Interviewer: The target is flagellar assembly factor FliW: MTILGTRFGDIDYSADDIITFEDGMIGFPKHHRYILLNTKPDTAFRWLQSLDEPTLAFLVAFPEMLVSGYSPLIDDRSVSELELTEECPKLLLTTVTIPPGKPNDMTTNLLGPIIVNGATMKAKQVVLQDDAYTVRHRVFAVTEKVAERAVA

The starting nanobody, numbered sequentially along its chain, is: QVQLQESGGGLVQAGGSLRLSCAVSGSTSIILSMDWYRQAPGKQRELVASLTFDGGTDYADSVKGRFTITRDNAKNTVYLQMNSLKPEDTAVYYCHAWALSDGRTPELLQYWGQGTQVTVSS

Designer: All structures and binding effects here are computed predictions, not laboratory measurements.

Interviewer: Would a design with glutamine in place of Leu100 and proline in place of Arg104, both in CDR3, outcompete the starting nanobody?

Designer: No, it is predicted to lose heavily. In the parent sequence, the best so far, Leu100 rests against target Phe45 and Phe140, and Arg104 against target Asp42 and Met65. The new design has no reliable pose; added polarity or a constrained loop could be responsible.

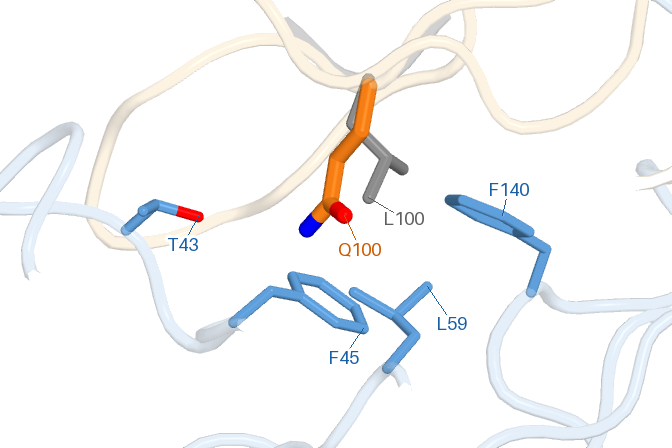
Glutamine in place of Leu100, overlaid on the parent pose near target Phe45 and Phe140, with the old side chain gray, the new orange and target residues blue. Throughout, dashed lines are the polar contacts of just the one model drawn; the text goes by what most predictions agree on, which may be fewer bonds.

Interviewer: Does methionine in place of Gly56, in CDR2, outperform the parent sequence?

Designer: No, they are predicted to perform alike. Either residue only grazes target Pro100, so the longer side chain seems to add little. Glycine stays.

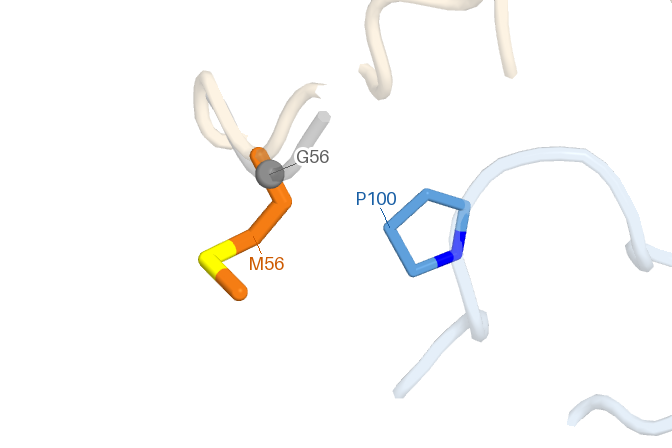
Methionine in place of Gly56, beside target Pro100.

Interviewer: Is binding diminished with phenylalanine in place of Leu100 and aspartate in place of Leu109?

Designer: No, predicted binding is about the same. The ring meets target Thr39, Phe45 and Leu59, while binder position 109 makes no consistent contact either way. The pose shifts: binder Ser29 gains a backbone hydrogen bond to target Trp47, but binder Ile30 leaves its hydrophobic partners. Gains may offset losses, and neither change is kept.

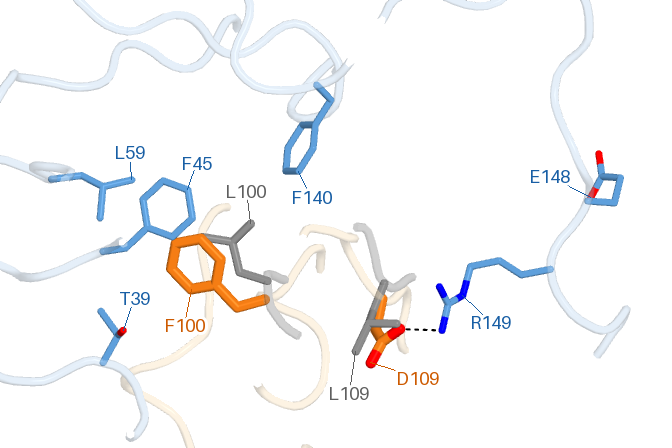
Phenylalanine in place of Leu100 and aspartate in place of Leu109, with target Thr39, Phe45, Leu59 and Phe140.

Interviewer: Is lysine in place of Phe53, in CDR2, an upgrade or a downgrade?

Designer: A predicted downgrade. The ring lies against target Trp47, Leu59 and Ile98. Lysine hydrogen-bonds to the backbone of target Arg7 and touches Phe8 and Trp47, but gives up Leu59 and Ile98. A charged chain probably suits this oily patch poorly.

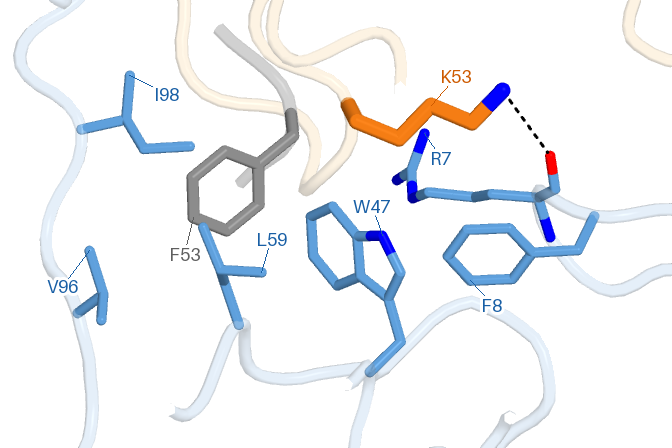
Lysine in place of Phe53, among target Arg7, Phe8, Trp47, Leu59 and Ile98.

Interviewer: Does aspartate in place of Phe53 hurt binding?

Designer: Yes, severely, in the prediction. The backbone hydrogen bond to target Arg7 survives, but of the ring's three partners only Trp47 remains. Aspartate is likely too short and polar to cover the patch.

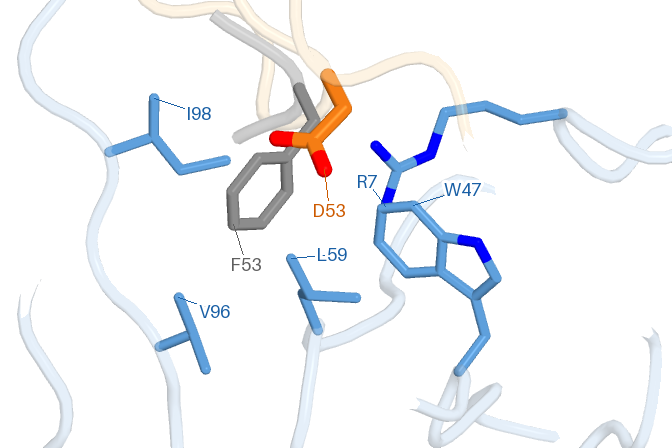
Aspartate in place of Phe53, with target Arg7, Trp47, Leu59 and Ile98.

Interviewer: With lysine in place of Arg104 and leucine in place of Pro106, is the effect on affinity positive, negative or null?

Designer: Strongly negative, as modelled. Lysine only brushes target Asp42 and misses Met65. Leucine keeps proline's partners, target Phe45 and Phe140, but binder Ile30, Phe53 and Leu100 each lose a hydrophobic contact. Proline's rigidity may help position CDR3, though the paired changes leave that uncertain.

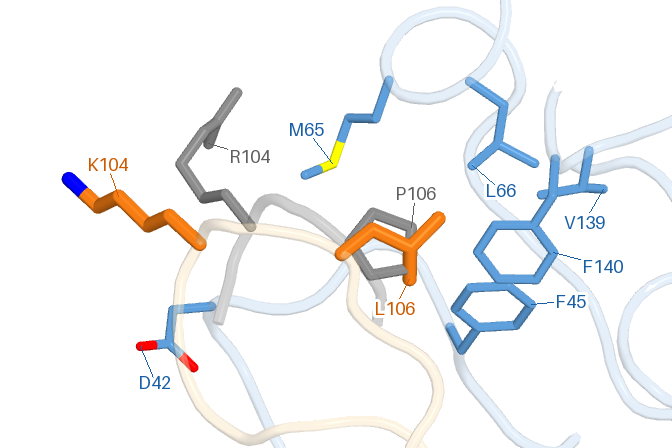
Leucine in place of Pro106 and lysine in place of Arg104, near target Asp42, Phe45, Met65 and Phe140.

Interviewer: Would isoleucine in place of Arg104 and tyrosine in place of Leu108 outcompete the parent sequence?

Designer: No, this design is expected to lose by a wide margin. Binder Leu108 ordinarily nestles against target Pro103, Asn104 and Phe140. Tyrosine might crowd that spot, but without a dependable pose, neither change can be singled out.

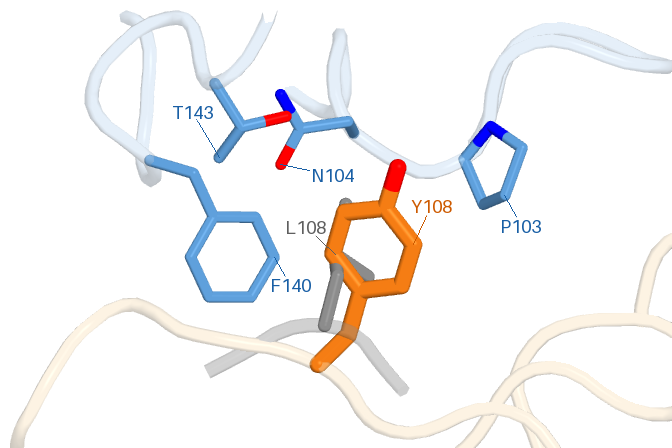
Tyrosine in place of Leu108, near target Pro103, Asn104 and Phe140.

Interviewer: Does a design with threonine in place of Asp102 and arginine in place of Leu108 outperform the parent sequence?

Designer: No, it is predicted to underperform badly. Threonine removes the charge behind a salt bridge to target Lys40, and arginine brings charge to a largely nonpolar site. Either could matter; the pose is too uncertain to tell.

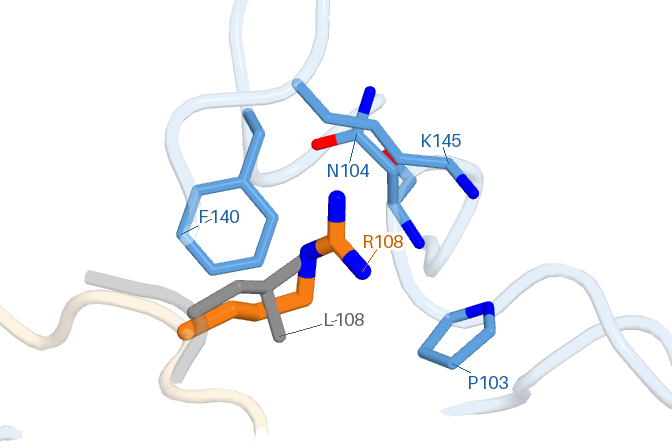
Arginine in place of Leu108, overlaid on the parent pose near target Pro103, Asn104 and Phe140.

Interviewer: Is binding diminished with asparagine in place of Asp58, in CDR2, and lysine in place of Glu107, in CDR3?

Designer: Yes, predicted binding is greatly diminished, and no convincing pose emerges. Originally, the aspartate touches target Pro100 and the glutamate skims target Phe140. These modest contacts don't explain so large a loss.

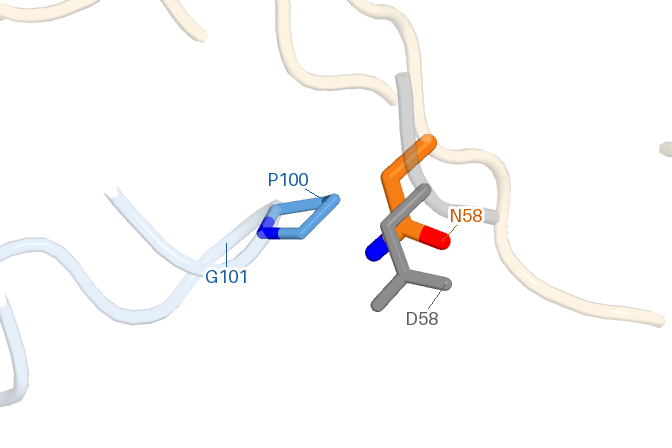
Asparagine in place of Asp58, beside target Pro100 and Gly101.

Interviewer: Is tyrosine in place of Phe53, with phenylalanine in place of Asp58, an upgrade or a downgrade?

Designer: A predicted upgrade, and both changes enter the parent sequence. Tyrosine retains the ring contacts with target Trp47, Leu59 and Ile98 and adds hydrogen bonds to the backbone of Leu59 and Val96. Phenylalanine offers target Pro100 a flat, nonpolar face. Both look chemically suitable, but their contributions can't be separated.

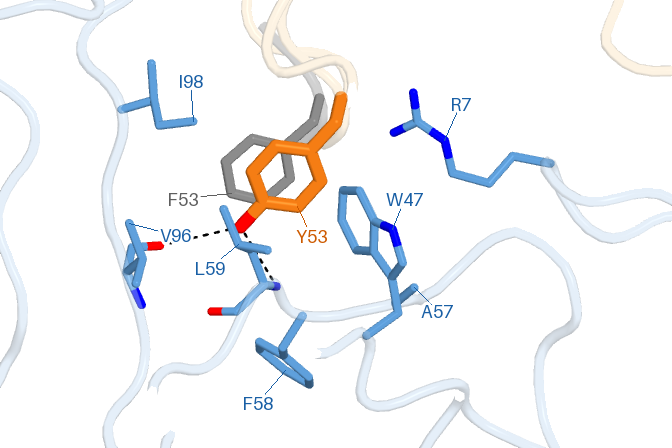
Tyrosine in place of Phe53, among target Arg7, Trp47, Leu59, Val96 and Ile98.

Interviewer: Does glycine in place of Ser101, with lysine in place of Arg104, hurt binding?

Designer: No, the pair is predicted to help, and both carry forward. Glycine, like serine, scarcely reaches target Thr43, and lysine keeps arginine's contact with target Met65. Binder Pro106 now also touches target Val139, so the loop may settle better. Lysine appeared in an earlier losing pair, which suggests that the accompanying changes matter.

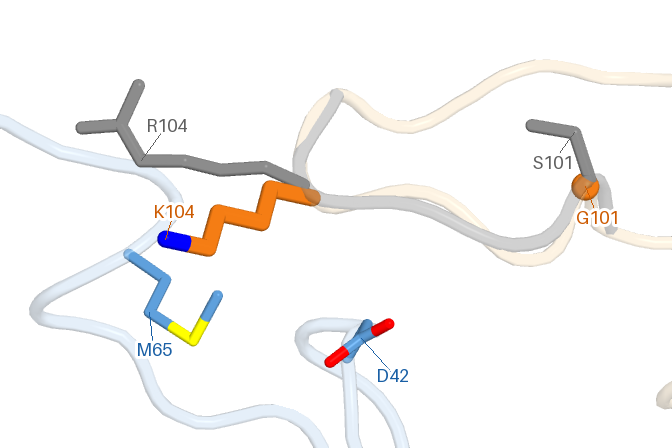
Lysine in place of Arg104 and glycine in place of Ser101, with target Asp42 and Met65.

Interviewer: Is the effect of valine in place of Leu32, in CDR1, positive, negative or null?

Designer: Positive for computed affinity, so valine joins the parent sequence. It still touches target Ile98, and binder Leu100 now reaches target Leu59. The smaller side chain may let its neighbors sit closer to the target.

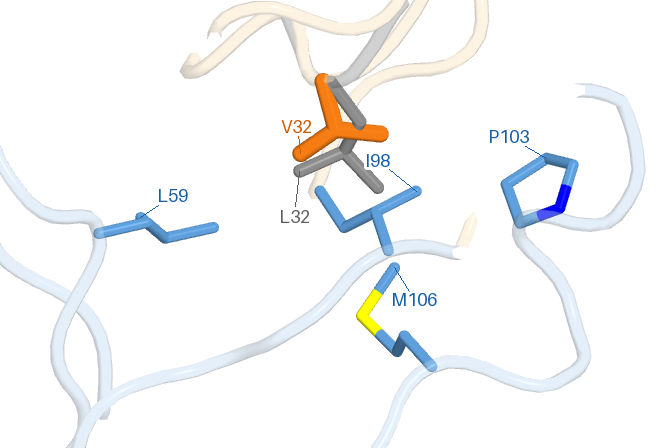
Valine in place of Leu32, near target Leu59, Ile98, Pro103 and Met106.

Interviewer: Would glutamate in place of Leu100 outcompete this parent sequence?

Designer: No, it is predicted to lose. Leucine contacts target Phe45, Leu59, Met106 and Phe140, and glutamate keeps only Phe45 of those. It gains target Thr43 and hydrogen bonds to the backbone of Ala44 and Phe45, which apparently don't repay the lost hydrophobic contact.

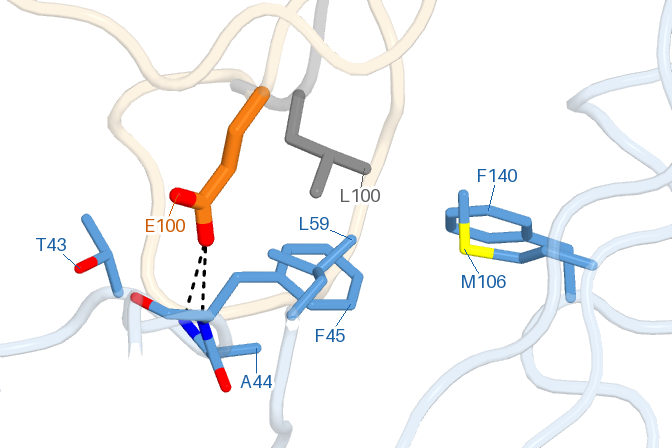
Glutamate in place of Leu100, among target Ala44, Phe45, Leu59, Met106 and Phe140.

Interviewer: Does histidine in place of Leu100, with aspartate in place of Glu107, outperform the parent sequence?

Designer: No, it falls far short in the prediction, with no trustworthy pose. Histidine may be too polar for leucine's hydrophobic site, although shortening the glutamate could also contribute.

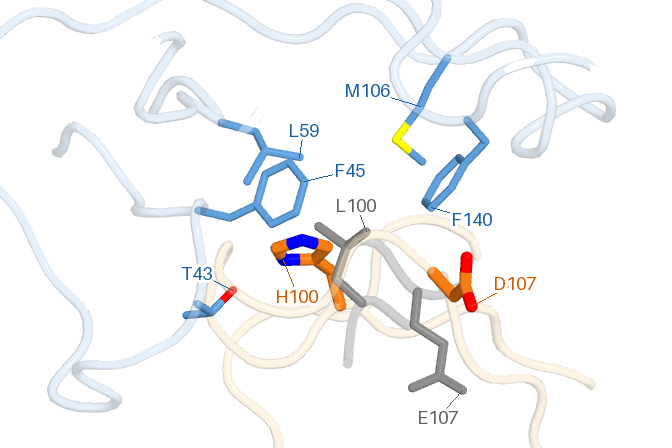
Histidine in place of Leu100 and aspartate in place of Glu107, overlaid on the parent pose near target Phe45, Leu59, Met106 and Phe140.

Interviewer: Is binding diminished with isoleucine in place of Tyr53 and methionine in place of Glu107?

Designer: Yes, modelled binding is sharply diminished. Isoleucine keeps target Arg7 and Trp47 but loses Ile98 and Leu59, including the hydrogen bond to Leu59. Methionine, like glutamate, hardly meets target Phe140. The missing ring is the likelier cause, though it isn't isolated.

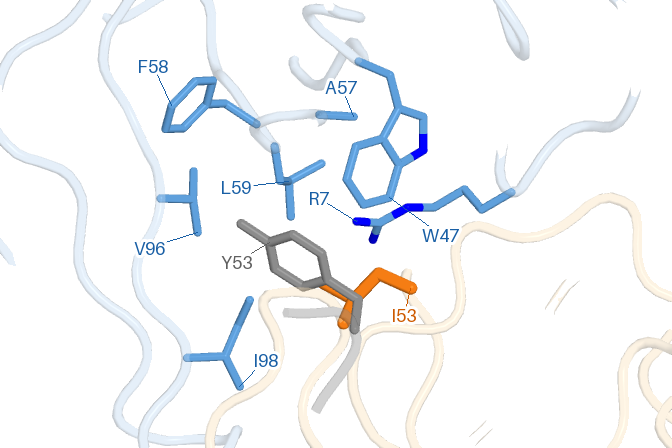
Isoleucine in place of Tyr53, with target Arg7, Trp47, Leu59 and Ile98.

Interviewer: Which design comes out best overall?

Designer: The one carrying Val32, Tyr53, Phe58, Gly101 and Lys104. It has a confidently modelled interface and is predicted to bind far better than the start: QVQLQESGGGLVQAGGSLRLSCAVSGSTSIIVSMDWYRQAPGKQRELVASLTYDGGTFYADSVKGRFTITRDNAKNTVYLQMNSLKPEDTAVYYCHAWALGDGKTPELLQYWGQGTQVTVSS

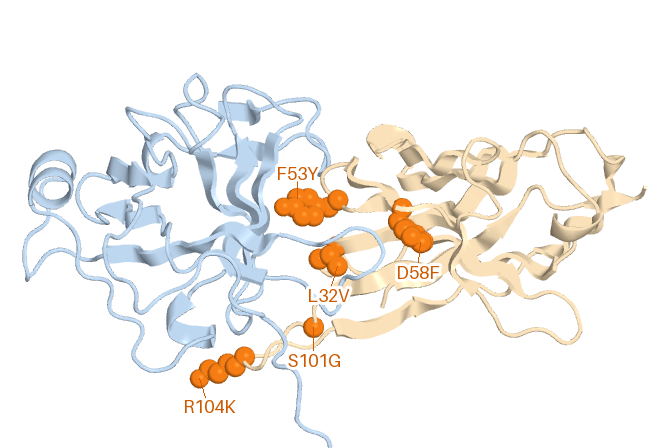
The whole final complex, with the target pale blue, the binder pale orange and the changed side chains as orange spheres.

Interviewer: What does FliW want from a binder?

Designer: The predictions favor hydrophobic coverage of two adjoining patches. Target Trp47, Leu59 and Ile98 suit an aromatic ring at binder position 53, where tyrosine also bonds to the target backbone, supported by binder Ile30 and a compact Val32. Target Phe45 and Phe140 suit the binder's nonpolar Leu100, Pro106 and Leu108. At the edges, the favored design sets Phe58 against target Pro100, Asp102 against target Lys40, and Lys104 along target Asp42 and Met65.

They argue most directly against charge at binder positions 53 and 100, even when it brings new hydrogen bonds. Replacing binder Asp102, Pro106, Glu107 or Leu108, or losing the long basic side chain at 104, also looks risky, though that evidence comes only from paired changes.